# Reading a minibinder's interface with a VapC toxin

The target is a Rhizobium VapC family toxin from a type II toxin-antitoxin system: MRVIDSSVWIEILADGPCAGRLLEDVPAPQEIAMPSIIELELAKWIAREADSATLRKFLAFSSQCISAPLDTKRALMAAEVHRDLKLATADAIVYAAALEFEAELVTCDRHFESLPQVLYIPNK

The starting design is an 85-residue minibinder: MSIKEILRRFEREVRAVYERLERGEISEEEHNRRGREIAEKYIKEAHKLPPRQAKQAFFRMILDLIDLSFSPDIYLRMVEEIFSV

The two are predicted to dock like this:
Amino acid sequence: MRVIDSSVWIEILADGPCAGRLLEDVPAPQEIAMPSIIELELAKWIAREADSATLRKFLAFSSQCISAPLDTKRALMAAEVHRDLKLATADAIVYAAALEFEAELVTCDRHFESLPQVLYIPNK
Amino acid sequence: MSIKEILRRFEREVRAVYERLERGEISEEEHNRRGREIAEKYIKEAHKLPPRQAKQAFFRMILDLIDLSFSPDIYLRMVEEIFSV
Repeated sequence: MRVIDSSVWIEILADGPCAGRLLEDVPAPQEIAMPSIIELELAKWIAREADSATLRKFLAFSSQCISAPLDTKRALMAAEVHRDLKLATADAIVYAAALEFEAELVTCDRHFESLPQVLYIPNK
Repeated sequence: MSIKEILRRFEREVRAVYERLERGEISEEEHNRRGREIAEKYIKEAHKLPPRQAKQAFFRMILDLIDLSFSPDIYLRMVEEIFSV
């Protein structure tokens, strides 16, 4: 089980120089937990940087993933993560979901680099 | 064949099959049978690309297969290819 962070999805969907490398660590969609905050971040990015076809395809892919909406339990855990680890609110929500699903978080964001259950991959 | 041409042709071919399904001209079973044939053809073409381009091509083809309602076994076949390149 993995959570794939927005920074990873963005590099892949932009066909960036690290996309091929990052795809090595993206499992089948049935093995991905998809927090709703990541869907929000990707919808915003795709609407700005891509087209409606790309958004449709990503949402179809996301519908095959395991849904992780921000419910009360996850919100309270994210508040503790934000306070204790000093992560920004969005990052805290993503990390809390990874902890709840016992999932490895795959990310290009250095804010997660030293945390347990994180596979940090620099995208430069 | 370039990655851009592979992806353009793949999308065109799988979309044509899907459109026939939507028009009621073929069954879901026939839709998936044709999808498997197209997938195997373009798996061979993608393997001719440099490894990182092949991974990108497989991912884009997976997106199309999911978008066009092909059976999971078809796109999971391509997931296996991402780790084999």

The target site offers a hydrophobic patch (W9, I12, L13, L23, F61), acidic D15 and E24, basic R56 and K57, and a loop from V26 to Q30. The binder meets it with helices 1, 3 and 4.

Every structure and outcome here comes from a computer prediction of the interface, not from measurement. Each trial makes two swaps in the incumbent, the best design so far. Numbered "positions" are always the binder's.

## Around the target's D15 and charged rim

Problem 1. Do R to L at position 60 and I to Q at position 82 compromise predicted recognition of the target?

Solution. Yes, severely, so the starting design stays. In helix 3, binder R60 forms a salt bridge with target D15 and a hydrogen bond to the L13 backbone, while leucine finds no lasting contact. Position 82, in helix 4, only grazes target L23 before and after. Either swap could be responsible.

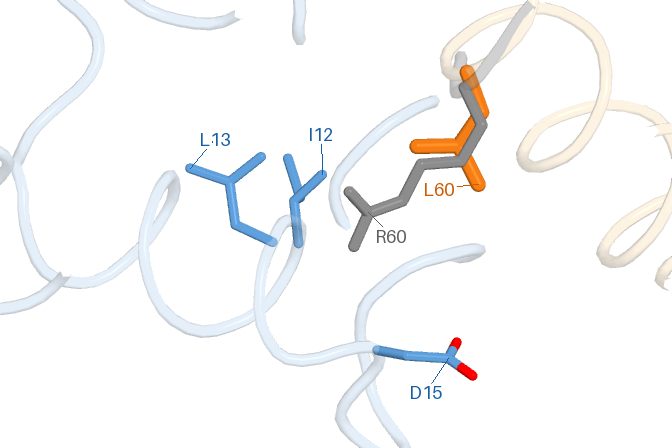
R to L at position 60 near target I12, L13 and D15, with the old side chain gray, the new one orange and target residues blue. Each close-up shows one of several predicted models, with close polar atoms joined by dashes; some don't hold up in repeat predictions, and the text doesn't count them.

Problem 2. With I to R at position 3 and Q to M at position 56, is the predicted binder stronger or weaker than the incumbent?

Solution. Stronger, and both swaps carry forward. Position 3, in helix 1, goes from no stable contact to a salt bridge with target D15. In helix 3, glutamine at 56 rests against target A19, whereas flexible, nonpolar methionine also reaches D15, G20 and L23. Binder I62 additionally meets target F61. Both charge pairing and broader packing plausibly help.

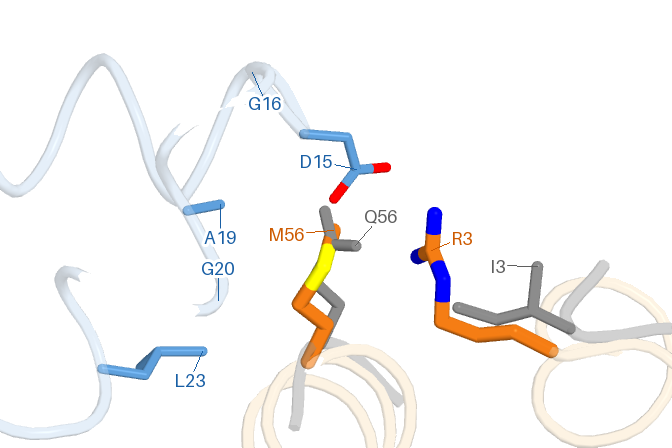
Q to M at position 56 and I to R at position 3, with target D15, A19, G20 and L23.

Problem 3. Are D to Q at position 64 and V to I at position 79 bad news for predicted binding?

Solution. Yes, very bad: the variant cannot be placed reliably on the target. Neutral glutamine cannot reproduce binder D64's salt bridge with target K57, and isoleucine adds bulk where V79 sits against target A28. Lost attraction or crowding might explain it.

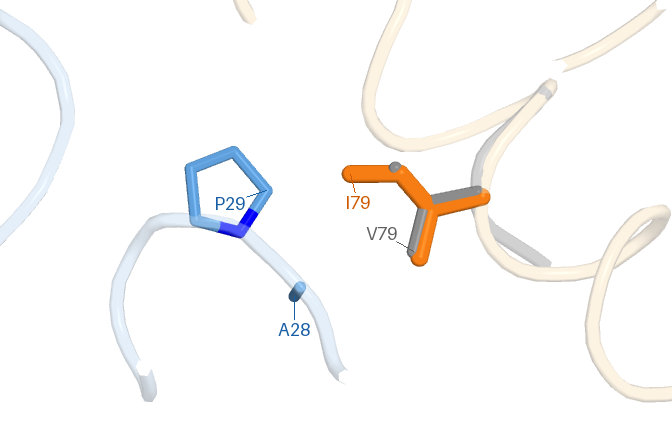
V to I at position 79, laid onto the incumbent's pose near target A28 and P29.

Problem 4. Are R to S at position 52 and I to V at position 82 enhancing, neutral or detrimental for predicted affinity?

Solution. Strongly detrimental. Binder R52 lies against target G20 and like-charged R21 and pairs with E24; little serine merely brushes G20. Valine at 82 gains contact with target L23, but binder R60's bridge to D15 disappears, as does some packing by binder I62 and Y75. The interface seems to loosen beyond the swapped sites.

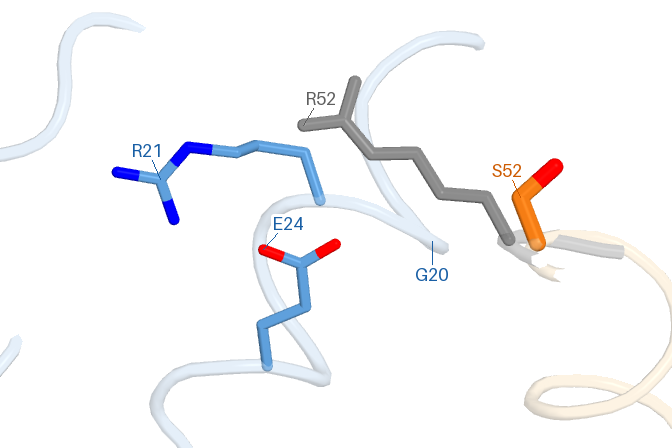
R to S at position 52, with target G20, R21 and E24.

## The hydrophobic patch and its borders

Problem 5. Is predicted recognition compromised by F to W at position 59 and D to T at position 64?

Solution. Yes, heavily, and no dependable pose remains. Binder F59, in helix 3, nestles among target W9, I12, L23 and F61, where tryptophan may be too large. Threonine also removes the charge facing target K57, so size cannot take the blame alone.

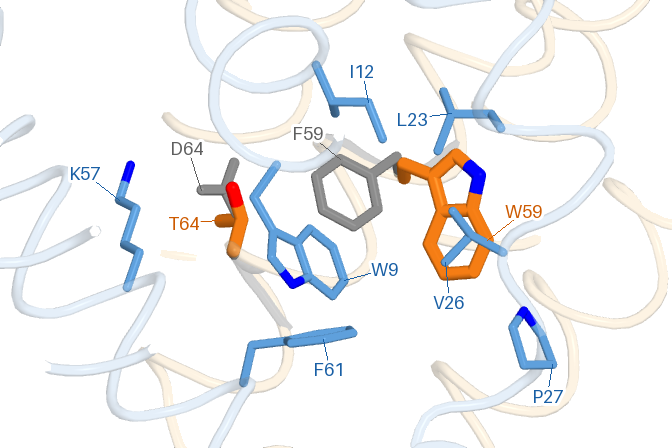
F to W at position 59 and D to T at position 64, laid onto the incumbent's pose near target W9, L23, K57 and F61.

Problem 6. Do L to V at position 76 and F to L at position 83 give a stronger or a weaker predicted binder?

Solution. A far weaker one, with an uncertain pose. In the incumbent's helix 4, L76 skims target Q30 and F83 leans on target P27. Both swaps keep hydrophobic character, and these modest contacts do not explain so large a loss.

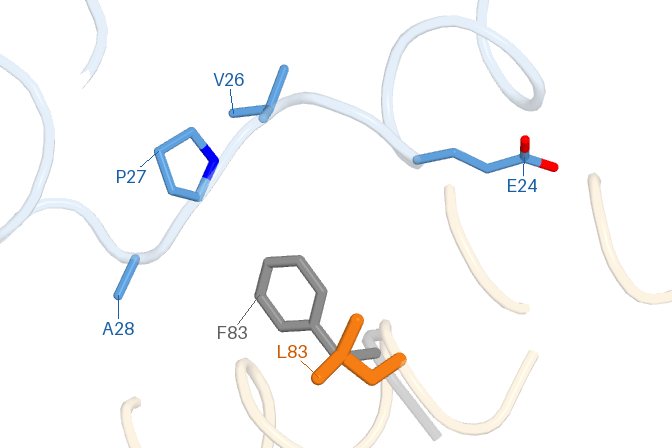
F to L at position 83, laid onto the incumbent's pose near target E24, V26 and P27.

Problem 7. Do F to N at position 59 and F to D at position 83 spell trouble for predicted binding?

Solution. Yes, serious trouble, with no trustworthy placement. Small, polar asparagine is probably a poor match for the target's hydrophobic patch. Aspartate replaces the ring against target P27 and could be repelled by nearby E24.

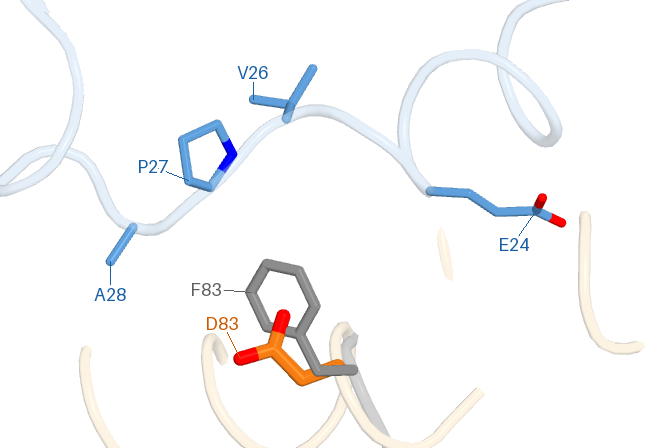
F to D at position 83, laid onto the incumbent's pose near target E24, V26 and P27.

Problem 8. How would you classify E to D at position 11 and F to M at position 59: enhancing, neutral or detrimental for predicted affinity?

Solution. Highly detrimental, and the pose is unresolved. Binder E11, in helix 1, pairs with target K57; aspartate keeps the charge but shortens the reach. Methionine stays nonpolar but lacks the flat ring that may suit target W9 and F61.

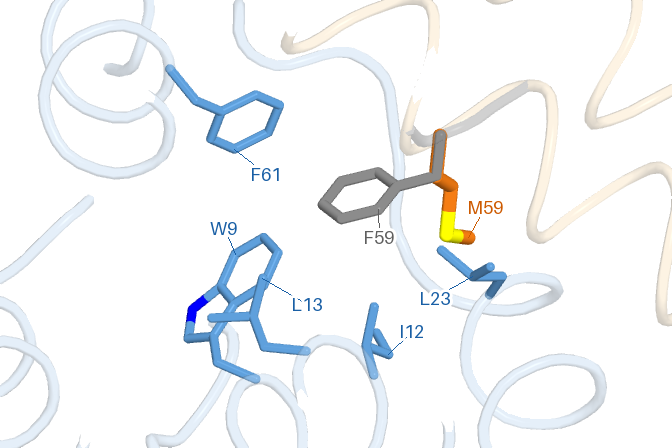
F to M at position 59, laid onto the incumbent's pose near target W9, I12, L23 and F61.

Problem 9. Do K to Y at position 55 and M to P at position 56 compromise predicted recognition?

Solution. Yes, badly, leaving no credible arrangement. Binder K55 lies along target L23 and E24, and tyrosine removes its positive charge. Proline replaces the methionine spanning target D15, A19, G20 and L23 and, lacking a backbone NH, may distort helix 3.

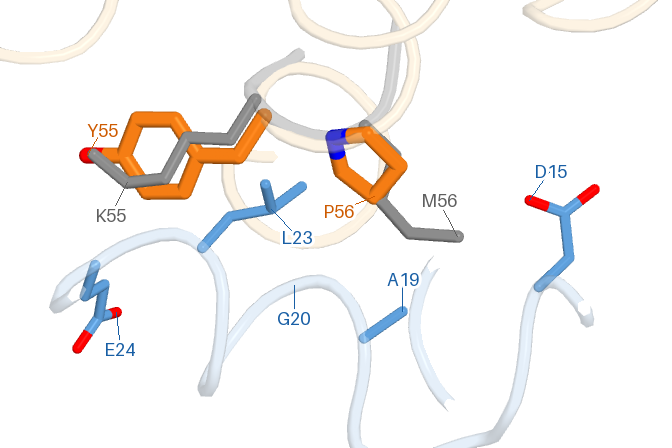
M to P at position 56 and K to Y at position 55, laid onto the incumbent's pose near target A19, G20, L23 and E24.

Problem 10. After K to E at position 55 and Y to F at position 75, is the predicted binder stronger or weaker?

Solution. Much weaker, without a reliable pose. Glutamate would put a negative charge beside target E24. Binder Y75, in helix 4, rests on target P29 and Q64 and hydrogen-bonds to Q30 and Q64; phenylalanine keeps the ring but loses the hydroxyl. Either change could be costly.

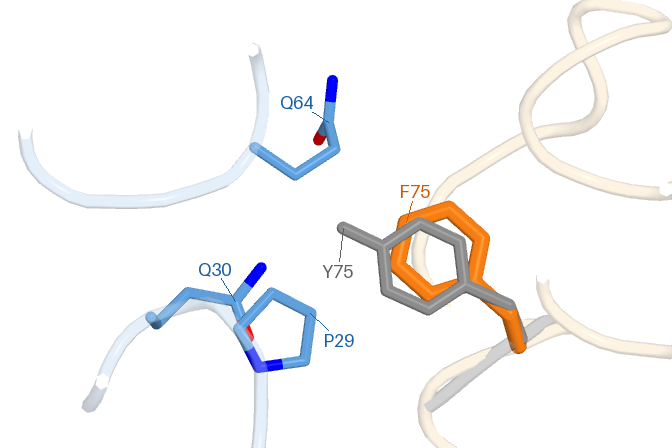
Y to F at position 75, laid onto the incumbent's pose near target P29, Q30 and Q64.

Problem 11. Are E to F at position 11 and F to Y at position 59 unwelcome news for predicted binding?

Solution. Yes, very unwelcome, and the placement is doubtful. Phenylalanine at 11 cannot form the salt bridge with target K57. Tyrosine would push a hydroxyl into the hydrophobic patch, perhaps without a hydrogen-bond partner.

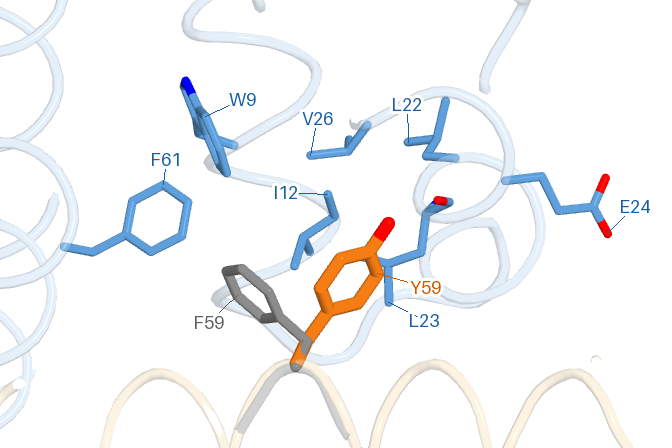
F to Y at position 59, laid onto the incumbent's pose near target W9, I12, L23 and F61.

## Helices 3 and 4 along the target's loops

Problem 12. For predicted affinity, are R to K at position 3 and R to W at position 60 enhancing, neutral or detrimental?

Solution. About neutral, so neither is kept. Lysine preserves the salt bridge with target D15. Tryptophan still contacts target L13 but gives up arginine's backbone hydrogen bond and bridge to D15. Binder F59 gains target L13 and loses F61. Arginine at 60 appears dispensable here, perhaps because position 3 also pairs with D15.

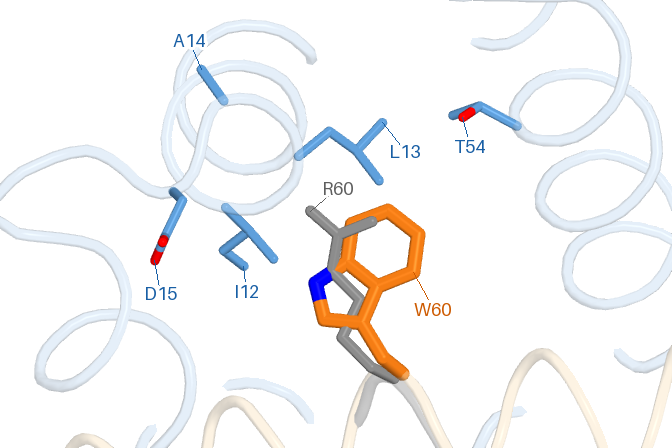
R to W at position 60, with target I12, L13 and D15.

Problem 13. Does predicted recognition suffer from L to E at position 76 and F to V at position 83?

Solution. No, it is essentially unaffected, and the incumbent stays. Glutamate only skims target A28 and Q30, while valine leaves P27 and grazes E24. Binder R52 shifts from target G20 and R21 to bond with D15 and the G16 backbone, possibly compensating. A ring at 83 is apparently not essential.

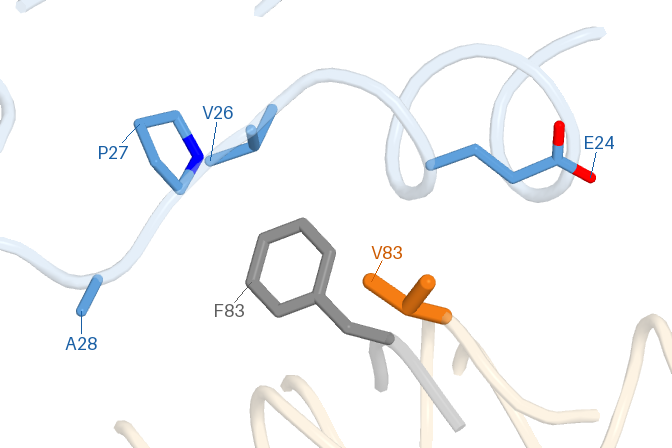
F to V at position 83, with target E24, V26, P27 and A28.

Problem 14. Do F to Y at position 59 and F to W at position 83 make the predicted binder stronger or weaker?

Solution. Far weaker, with no convincing pose. Tryptophan adds bulk by target P27. Tyrosine at 59 now fares poorly with binder E11 intact, which adds to the suspicion that the patch disfavors its hydroxyl.

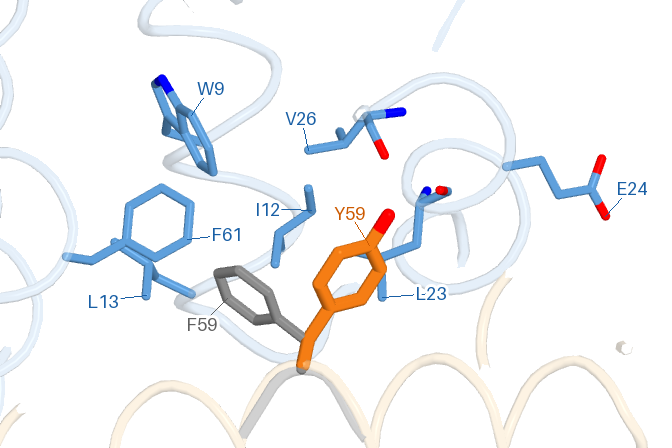
F to Y at position 59, laid onto the incumbent's pose near target W9, I12, L23 and F61.

Problem 15. Are R to W at position 52 and F to I at position 59 bad news for predicted binding?

Solution. Yes, very bad, and no dependable placement emerges. Tryptophan cannot keep binder R52's salt bridge with target E24. Isoleucine is hydrophobic, but its shorter, branched shape may fill the patch poorly.

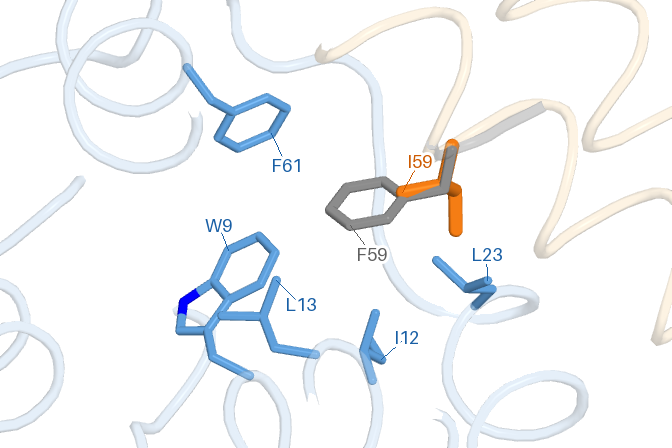
F to I at position 59, laid onto the incumbent's pose near target W9, I12, L23 and F61.

Problem 16. Is the predicted effect of F to I at position 59 and R to W at position 60 enhancing, neutral or detrimental?

Solution. Sharply detrimental, with the pose again uncertain. Tryptophan at 60, beside target L13, is tolerated in trial 12, albeit with a different partner swap. That points toward the missing ring at 59 as the likelier cause.

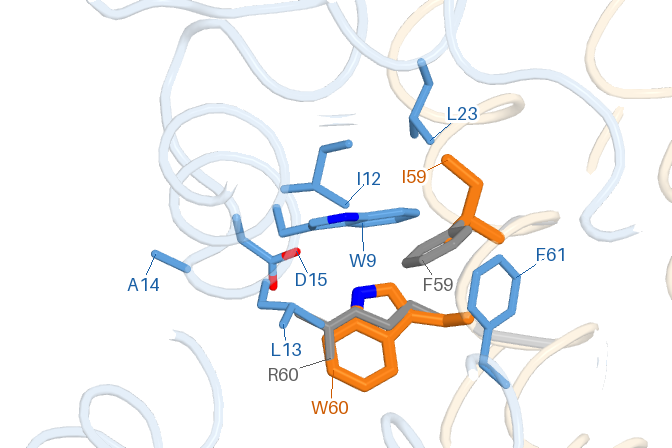
F to I at position 59 and R to W at position 60, laid onto the incumbent's pose near target W9, L13, D15 and F61.

Problem 17. Do F to Y at position 59 and Y to E at position 75 compromise predicted recognition?

Solution. Yes, greatly, and the variant has no reliable placement. The hydroxyl returns to the hydrophobic patch, while glutamate removes the ring lying against target P29 and Q64. Both contact regions may suffer.

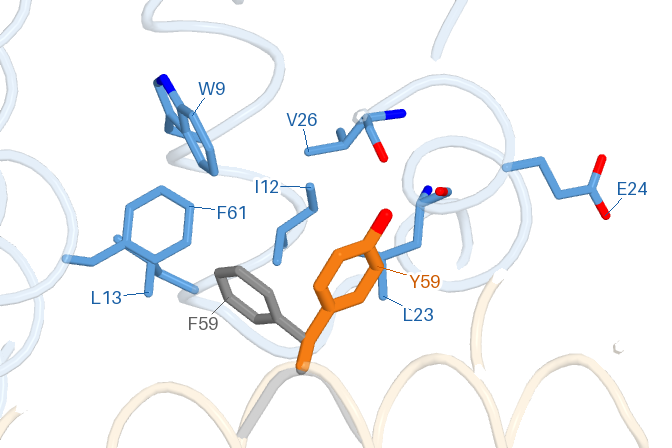
F to Y at position 59, laid onto the incumbent's pose near target W9, I12, L23 and F61.

Problem 18. With K to N at position 55 and R to V at position 60, is the predicted binder stronger or weaker?

Solution. Much weaker, lacking a trustworthy pose. Asparagine has neither lysine's reach nor its charge beside target L23 and E24. Valine gives up arginine's polar bonds to target L13 and D15, but so does the tolerated tryptophan. Position 55 is therefore a suspect, though valine's poor helix propensity could contribute.

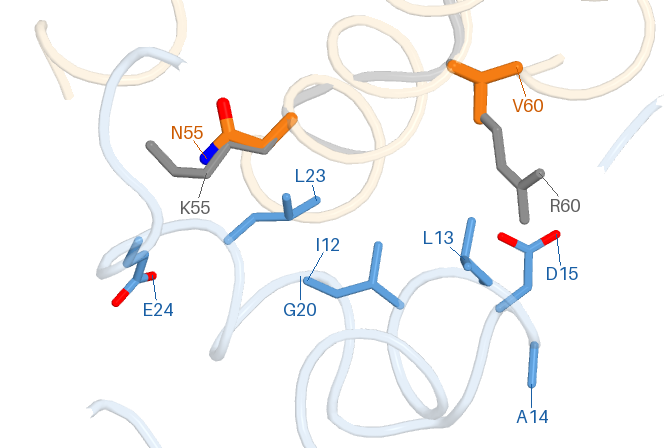
K to N at position 55 and R to V at position 60, laid onto the incumbent's pose near target L13, D15, L23 and E24.

Problem 19. Are R to Q at position 60 and F to H at position 83 bad news for predicted binding?

Solution. No, they are very good news, and both are kept. Glutamine holds no lasting target contact, giving up arginine's links to L13 and D15. Histidine trades phenylalanine's contact with target P27 for contact with E24 and a hydrogen bond to the V26 backbone. Binder K55 gains a salt bridge with E24, and binder R52 leaves target G20 and like-charged R21. A polar ring plausibly suits this loop edge, but neither swap is tested alone.

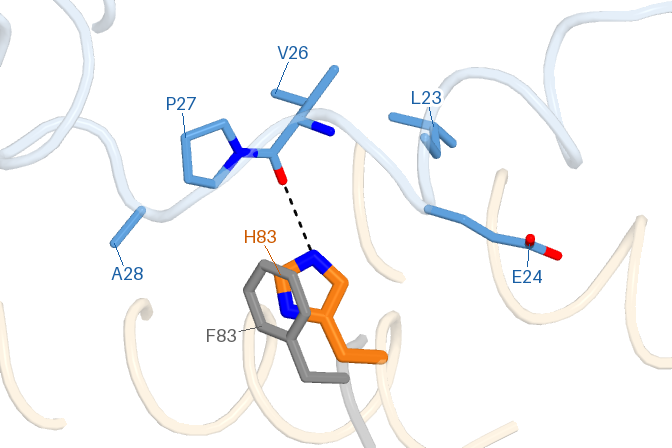
F to H at position 83, with target L23, E24, V26 and P27.

## The whole interface

The best design overall carries R3, M56, Q60 and H83. It is predicted to bind far better than the start, with a confidently modelled interface.

Its sequence is: MSRKEILRRFEREVRAVYERLERGEISEEEHNRRGREIAEKYIKEAHKLPPRQAKMAFFQMILDLIDLSFSPDIYLRMVEEIHSV

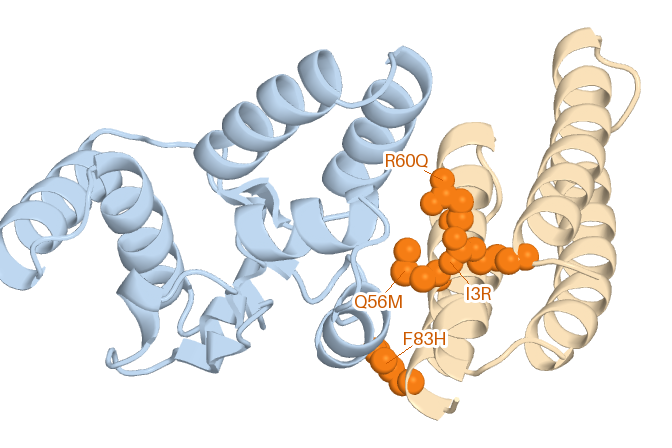
The final complex, with the target pale blue, the binder pale orange and side chains that differ from the start as orange spheres.

The predictions favor phenylalanine at position 59, against target W9, I12, L23 and F61. Every variant with W, Y, M, I or N there fares far worse, though each carries a second swap. Around it, nonpolar binder M56, I62, L63, I66, V79 and I82 extend the packing.

At the rim, they favor complementary charges: arginine or lysine at 3 for target D15, lysine at 55 for E24, and acids at 11 and 64 for K57 and at 67 for R56. In helix 4, they favor tyrosine at 75, hydrogen-bonding to target Q30 and Q64, and histidine at 83, reaching the V26 backbone, in a design with glutamine at 60.

Positions 60, 76 and 83 accept some substitutions, but not in every combination. With the caution that paired swaps share the blame, the predictions argue against replacing F59, putting proline at 56, removing the charges at 55 and 64, or losing either the ring or the hydroxyl of Y75.